The binder covered a surface made mostly of β-strands on its target, a Cupin 2 conserved barrel domain-containing protein. Aromatic and aliphatic side chains formed the middle of this patch, with polar and charged ones around the rim.

Target sequence: MGLAQAKVVTMDDKTTMEITLKPGFDWVKEVSPKLPGCPEWCPANHFGYLQSGTMKINYKDGSTETVNAGSSYNIPPGHLPEVIGDVPCVMVEFSQSTAAVVKEMKD

Starting minibinder, 77 residues: SRLPNFPPAEAQDQARLTAEMFKGDPAKVKLLISVPAKALLMQARAGSPESARALEELMAKYPNADPDKVRFAGEPQ

The predicted pose of the binder on its target:
Amino acid sequence: MGLAQAKVVTMDDKTTMEITLKPGFDWVKEVSPKLPGCPEWCPANHFGYLQSGTMKINYKDGSTETVNAGSSYNIPPGHLPEVIGDVPCVMVEFSQSTAAVVKEMKD
Amino acid sequence: SRLPNFPPAEAQDQARLTAEMFKGDPAKVKLLISVPAKALLMQARAGSPESARALEELMAKYPNADPDKVRFAGEPQ
């Protein structure tokens, strides 16, 4: 799946994901076309922990937030992630909203 | 920083999934279970009795979880 991959564990109807975003990952190019309506901004709420890398979150209003490895995050809908530097971002996501977006993606 | 939006009813299932995904790495399991524990603590302090109960039950099953060690992005030191 290009510059993004996920490991998924599902029990009953609950899912936890370990997500890797490689440098150069572009959500609009790699994810948006596979979703209904080709949204310009990620519609998921992300609740997770960044294990490695540095991630910049760009919001609709032009504001940004930086997530460093070792931090948890709570990211509302309406954002775009950006991998900073050459280190892949590896994160664990607890939100079912992220899992729902992944399940909606067409191959 | 904004409050997490973590459903308290999902806490036990998420902890079990975390323990399964990272079995063999007990330090990582401890860290990653501490993240939902911190979210529940923040929500409980904001007035959610459901989060307080879920936190108590989570800590009973995972007593070495340490929500006080968890930082959210933008949280003061």

The binder's first helix lay across the target's Val9, Met11, Lys14 and Thr16, and its second covered the target's Phe47, Tyr49, Val92 and Phe94. Loops near the binder's two ends met the target strand running from Ser72 to Asn74. Structures and outcomes alike were computed, with no assay behind any verdict. Each round edited the best binder so far, the incumbent, and was judged against it.

With Arg71Lys, recognition of the target was predicted to continue unaltered. Both residues made a main-chain hydrogen bond to the backbone of the target's Ser72, an interaction that needs no particular side chain. The starting design remained the incumbent.

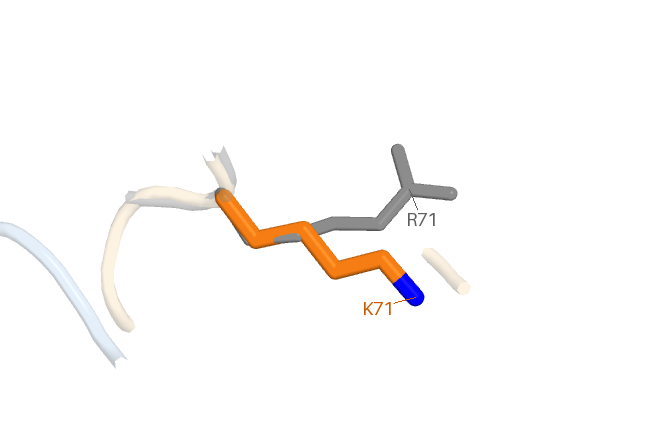
Arg71Lys, with the old side chain gray and the new one orange; target residues are blue in close-ups, though none is near enough to appear here. Throughout, dashed lines are the polar contacts of just the one model drawn; some don't hold up in repeat predictions, and the text doesn't count them.

The Gln14His/Val35Phe variant showed reduced predicted binding and was dropped. Binder Gln14 had hydrogen-bonded to the target's Thr16 and Phe94 backbone, while binder Val35 sat against the target's Phe47, Tyr49 and Phe94. The variant could not be placed reliably. A phenyl ring may have crowded that aromatic cluster, but histidine could equally have disturbed the hydrogen bonds.

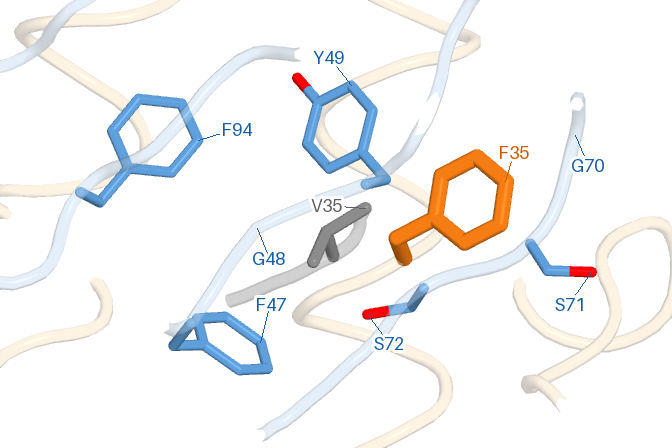
Val35Phe, with target residues including Phe47, Tyr49, Ser72 and Phe94.

Asp13Glu/Ala73Tyr was computed to be unfavorable for binding and was not kept. Binder Glu13 still touched the target's Lys14 but brought its carboxylate near the target's Asp12. Binder Tyr73 kept the backbone bond to the target's Ser72 and added contact with its Glu65 and Val67. Charge repulsion was a plausible cost, though the bulky tyrosine could also have contributed.

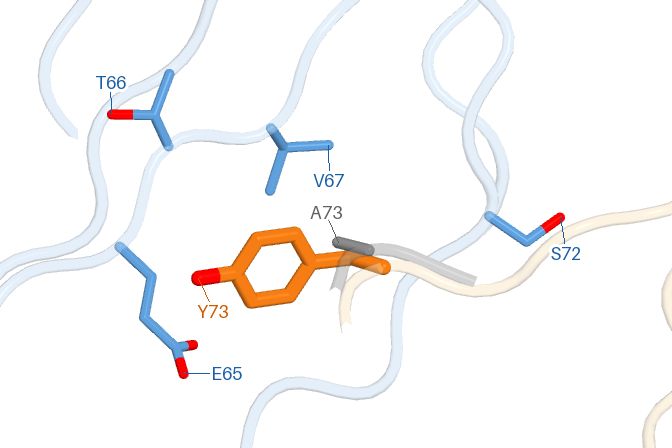
Ala73Tyr beside the target's Glu65, Thr66, Val67 and Ser72.

With Leu3Phe/Phe22Lys, recognition was predicted to deteriorate sharply, and the incumbent stood. The backbone of binder Leu3 had bonded to the target's Asn74, and binder Phe22 had rested on the target's Glu18 and Val92. No dependable arrangement emerged for the variant. Putting a charge where a ring had covered valine may have been costly, but the two edits were not separated.

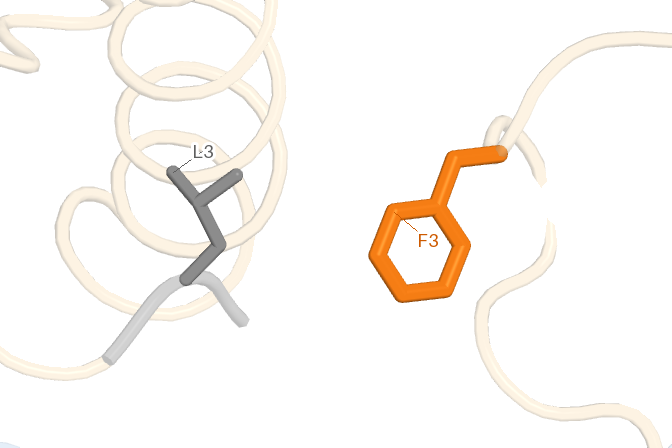
Leu3Phe, overlaid on the earlier design's pose, with no target residue near enough to draw.

The Pro4Val/Arg71Thr variant showed greatly reduced binding in the prediction and was discarded. Binder Pro4 had only grazed the target's Asn74, and binder Arg71 had held the target's Ser72 through its backbone. Those contacts did not explain so large a loss, and the variant's placement was uncertain. Two β-branched residues may have changed the shapes the loops preferred.

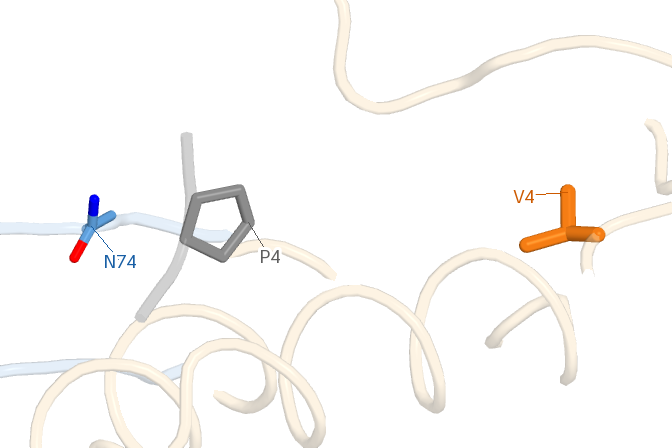
Pro4Val, overlaid on the earlier design's pose, near the target's Asn74.

Glu10Asp/Arg71Asp was neutral for predicted binding and was not adopted. Binder Asp10 formed a salt bridge with the target's Lys14, where glutamate had simply packed, while binder Gln14 lost its bond to the target's Phe94 backbone. Binder position 71 kept its main-chain bond despite the charge reversal, suggesting that charge mattered little there.

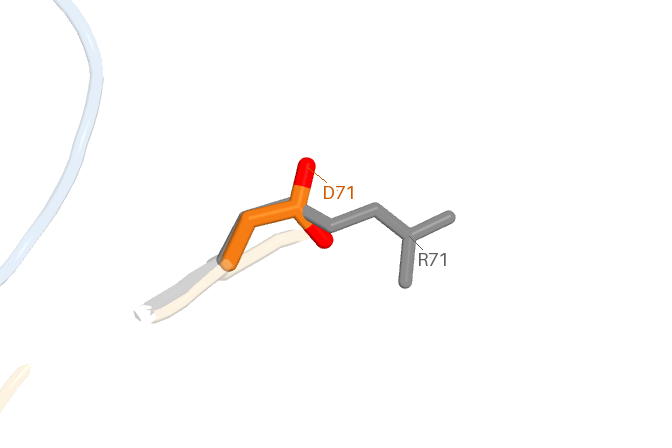
Arg71Asp, with no target residue close enough to draw.

Under Glu10Arg/Arg71Lys, modelled recognition stayed about the same. Binder Arg10 lay against the target's Lys14 and reached its Gln96, and binder Lys71 preserved the backbone pairing. Binder Asp13 gained a salt bridge to that same target lysine, while binder Gln14 again lost its bond to the target's backbone. Neither edit was carried forward.

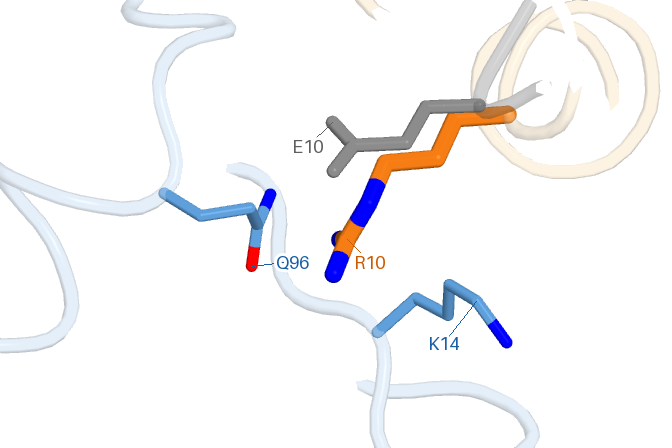
Glu10Arg beside the target's Lys14 and Gln96.

The Glu10Asp/Leu32Phe variant showed essentially unchanged predicted binding and was set aside. Binder Asp10 again paired with the target's Lys14. Binder Phe32 kept leucine's contacts with the target's Tyr49, Val92 and Phe94 and extended to its Gln51. The site seemed to have room for a ring, although contacts lost along the binder's first helix may have offset any gain.

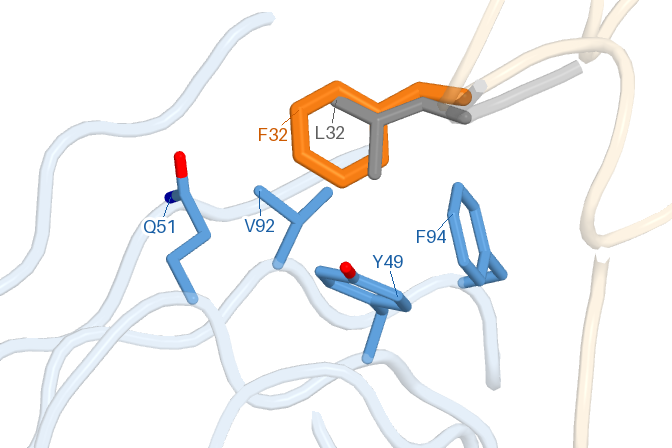
Leu32Phe among the target's Tyr49, Gln51, Val92 and Phe94.

Glu10Tyr/Phe72Trp was computed to be neutral for binding, leaving the incumbent in place. Binder Tyr10 stayed against the target's Lys14. Binder Trp72 covered the target's Phe47, Ser72 and Tyr73, as phenylalanine had, and also reached its Asn74. More contacts appeared at neighboring positions, but touching more of the target brought no evident advantage.

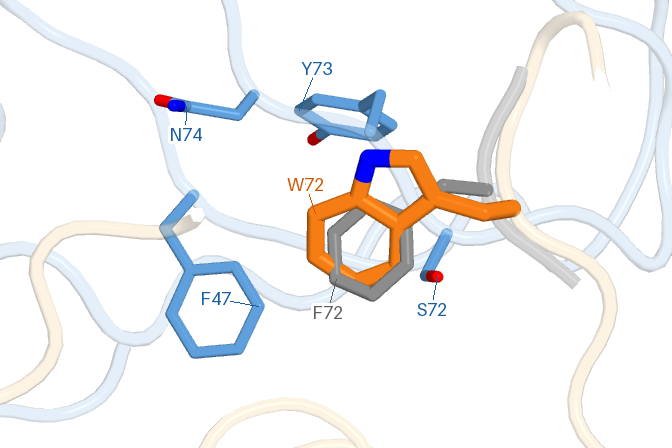
Phe72Trp with the target's Phe47, Ser72, Tyr73 and Asn74.

With Asp13Glu/Leu17Tyr, recognition was expected to deteriorate, and the pair was rejected. Binder Glu13 left the target's Lys14 and again approached its Asp12. Binder Leu17 had spread over much of the target's stretch from Val9 to Thr16, whereas tyrosine touched only Met11 and Lys14 there and hydrogen-bonded to the Met11 backbone. Asp13Glu had now appeared in two losing pairs, which pointed toward repulsion without proving it.

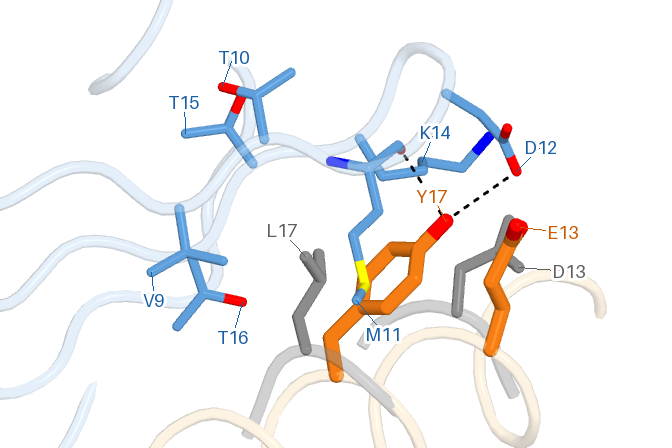
Asp13Glu/Leu17Tyr, with target residues including Val9, Met11, Asp12, Lys14 and Thr16.

The Pro36Leu/Asn64Asp variant showed greatly improved predicted binding and became the incumbent. Binder Pro36 had touched only the target's Phe94, while leucine spanned both that ring and the target's Phe47. Binder Lys28 also gained a salt bridge to the target's Glu18, and the binder's backbone bond to the target's Asn74 passed from Leu3 to Arg2. Leucine plausibly filled the aromatic patch better and, having the amide hydrogen that proline lacks, steadied the second helix. Binder position 64 made no lasting target contact in either form, so leucine was the likelier cause, though it was not tested alone.

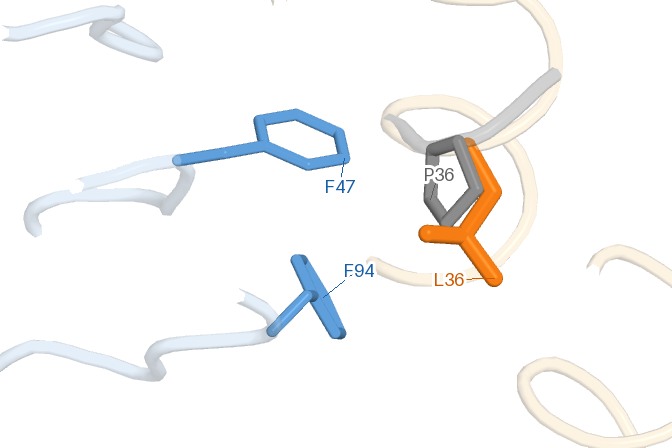
Pro36Leu against the target's Phe47 and Phe94.

Arg2Ile/Lys28Met was strongly unfavorable for predicted binding and was dropped. Binder Arg2 had formed a salt bridge with the target's Glu65, hydrogen-bonded to its Asn74 and leaned on its Pro76. Binder Lys28 had engaged the target's Glu18 and Gln51. The hydrophobic replacements merely brushed the target's Asn74 and Gln51, respectively. At least one of these polar anchors at the rim probably mattered a great deal.

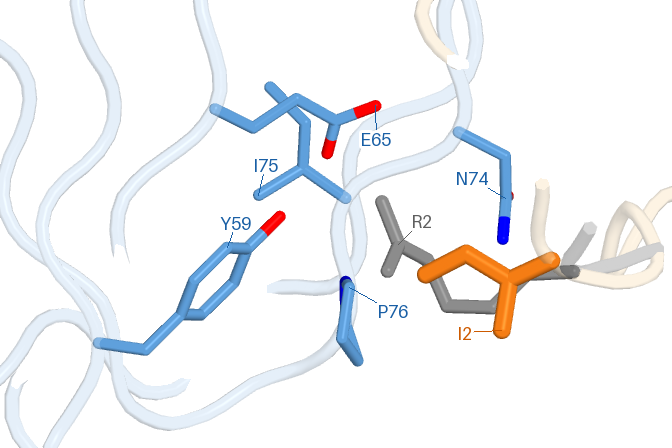
Arg2Ile near the target's Tyr59, Glu65, Asn74, Ile75 and Pro76.

With Gln14Leu/Met21Gln, recognition was predicted to hold steady, so the incumbent remained. Binder Leu14 kept contact with the target's Phe94 but could not hydrogen-bond to its Thr16. Binder Gln21 stayed on the target's Val9 and traded methionine's packing against the target's Thr16 and Met17 for a hydrogen bond to that threonine. In effect, the polar contact moved along the helix.

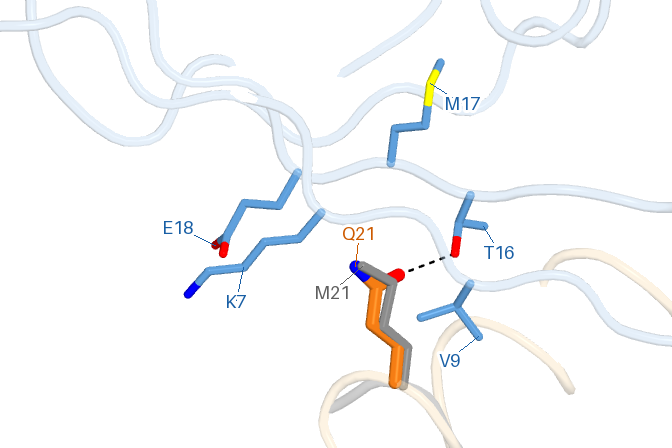
Met21Gln with the target's Lys7, Val9, Thr16, Met17 and Glu18.

The single Gln14Leu variant showed unchanged binding in the computation and was not retained. Leucine again lay on the target's Phe94 and gave up the bond to its Thr16, this time without a glutamine at binder position 21 to compensate. That hydrogen bond therefore looked dispensable. The salt bridge from binder Lys28 to the target's Glu18 also disappeared without a net penalty.

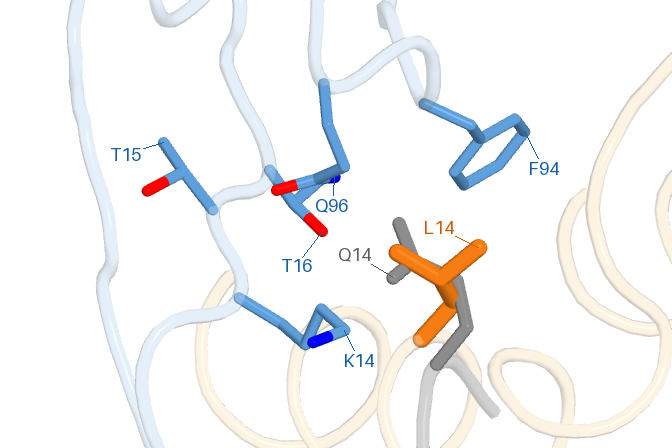
Gln14Leu beside the target's Lys14, Thr15, Thr16, Phe94 and Gln96.

Lys61Glu was neutral for modelled binding and was left behind. The position lay in the binder's third helix, where neither residue consistently reached the target. A few contacts shifted elsewhere, but the reversed charge apparently had no target partner to attract or repel.

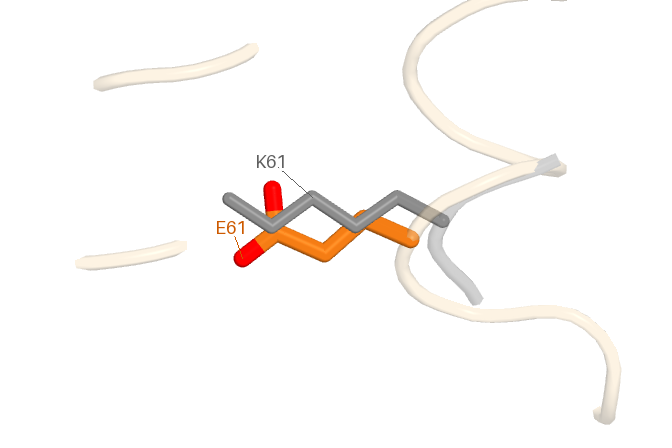
Lys61Glu, with no target residue within drawing distance.

With Asp66Glu/Ala73Ile, recognition was predicted to improve, and both edits entered the incumbent. Binder Ala73 had by now been touching the target's Val67 as well as pairing with its Ser72 backbone. Isoleucine kept both interactions and added packing against the target's Tyr73. A β-branched hydrophobic residue suits an extended chain beside a strand, which may explain the gain. Binder position 66 had no persistent target contact before or after, though an indirect contribution remained possible.

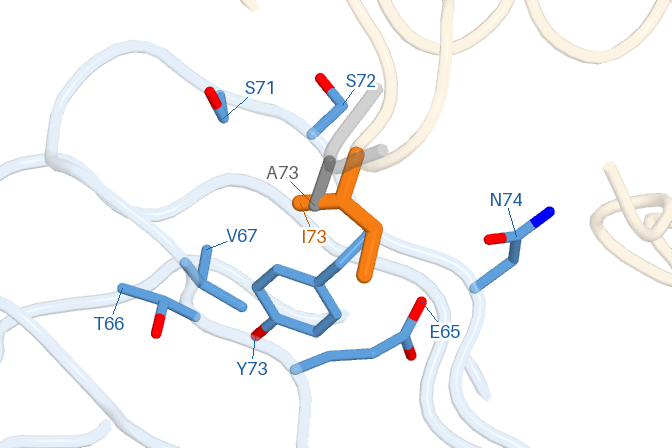
Ala73Ile, with target residues including Val67, Ser72 and Tyr73.

The Leu32Val variant showed reduced predicted binding, so leucine stayed. From the binder's second helix, it had reached the target's Tyr49, Val92 and Phe94, whereas valine lost the tyrosine and scarcely met the other two. Binder Val35 also lost contact with the target's Phe47. Since phenylalanine had been tolerated earlier, binder position 32 seemed to need a hydrophobic side chain with at least leucine's reach.

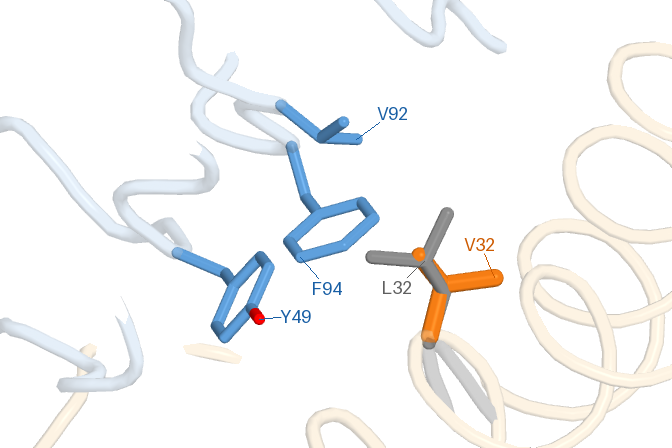
Leu32Val facing the target's Tyr49, Val92 and Phe94.

Phe6Ile/Ile73Ala was computed to be highly unfavorable for binding and was rejected. Binder Ile6 still touched the target's Phe47, but without an aromatic ring to set against it. Alanine at binder position 73 kept the backbone bond and gave up the target's Tyr73, and binder Arg2 stopped packing against the target's Asn74. Both loops may have loosened, but the loss could not be divided between the edits.

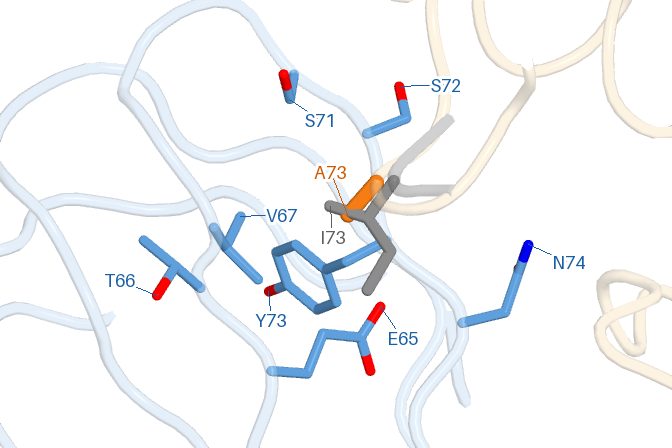
Ile73Ala, with target residues including Val67, Ser72, Tyr73 and Asn74.

With Leu17Tyr alone, recognition was expected to improve, and the variant became the incumbent. Leucine had touched the target's Val9 through Met11 and Lys14 through Thr16. Tyrosine concentrated on the target's Met11, Asp12 and Lys14 and hydrogen-bonded to the aspartate, so a ring with a polar tip seemed to suit this partly charged loop. The same edit had lost when paired with Asp13Glu, which strengthened the suspicion against that glutamate, although the rest of the binder had also changed in between.

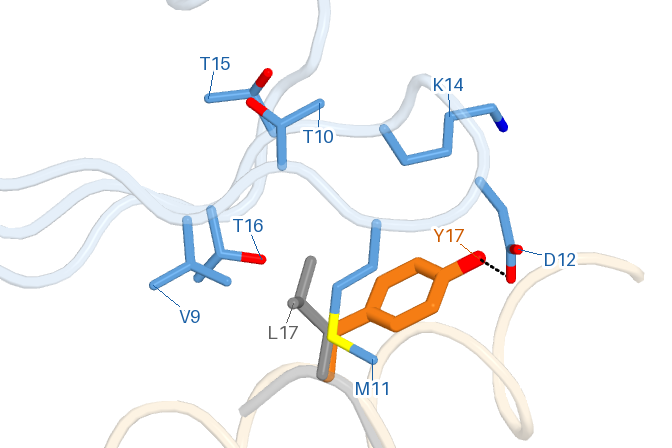
Leu17Tyr, with target residues including Met11, Asp12 and Lys14.

That design was the best overall. It carried Leu17Tyr/Pro36Leu/Asn64Asp/Asp66Glu/Ala73Ile, had a confidently modelled interface, and was predicted to bind far better than the start.

Final sequence: SRLPNFPPAEAQDQARYTAEMFKGDPAKVKLLISVLAKALLMQARAGSPESARALEELMAKYPDAEPDKVRFIGEPQ

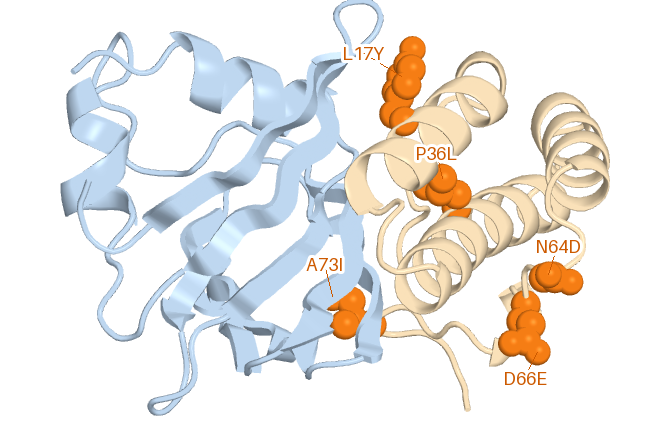
The whole final complex, with the target pale blue, the binder pale orange and the side chains that differ from the start as orange spheres.

The predictions favored thorough hydrophobic coverage of the target's Phe47, Tyr49, Val92 and Phe94. The binder supplied it with Val35, Leu36 and a side chain at least as long as leucine at position 32, flanked by Phe6, Phe22 and an aromatic residue at 72. Along the target's Ser72 strand, they favored backbone pairing from binder positions 71 and 73, with isoleucine at 73. At the rim they favored polar partners: binder Arg2 for the target's Glu65, binder Lys28 for its Glu18 and Gln51, and binder Tyr17 for its Asp12. Binder positions 10 and 61 tolerated charge reversal, and 14 accepted leucine.

The clearest thing to avoid was shortening binder Leu32. On the less certain evidence of paired edits, the predictions also disfavored removing the binder's positive charges at 2 and 28 together, replacing its rings at 6 or 22, putting phenylalanine at 35, combining valine at 4 with threonine at 71, and extending the acid at 13 toward the target's Asp12.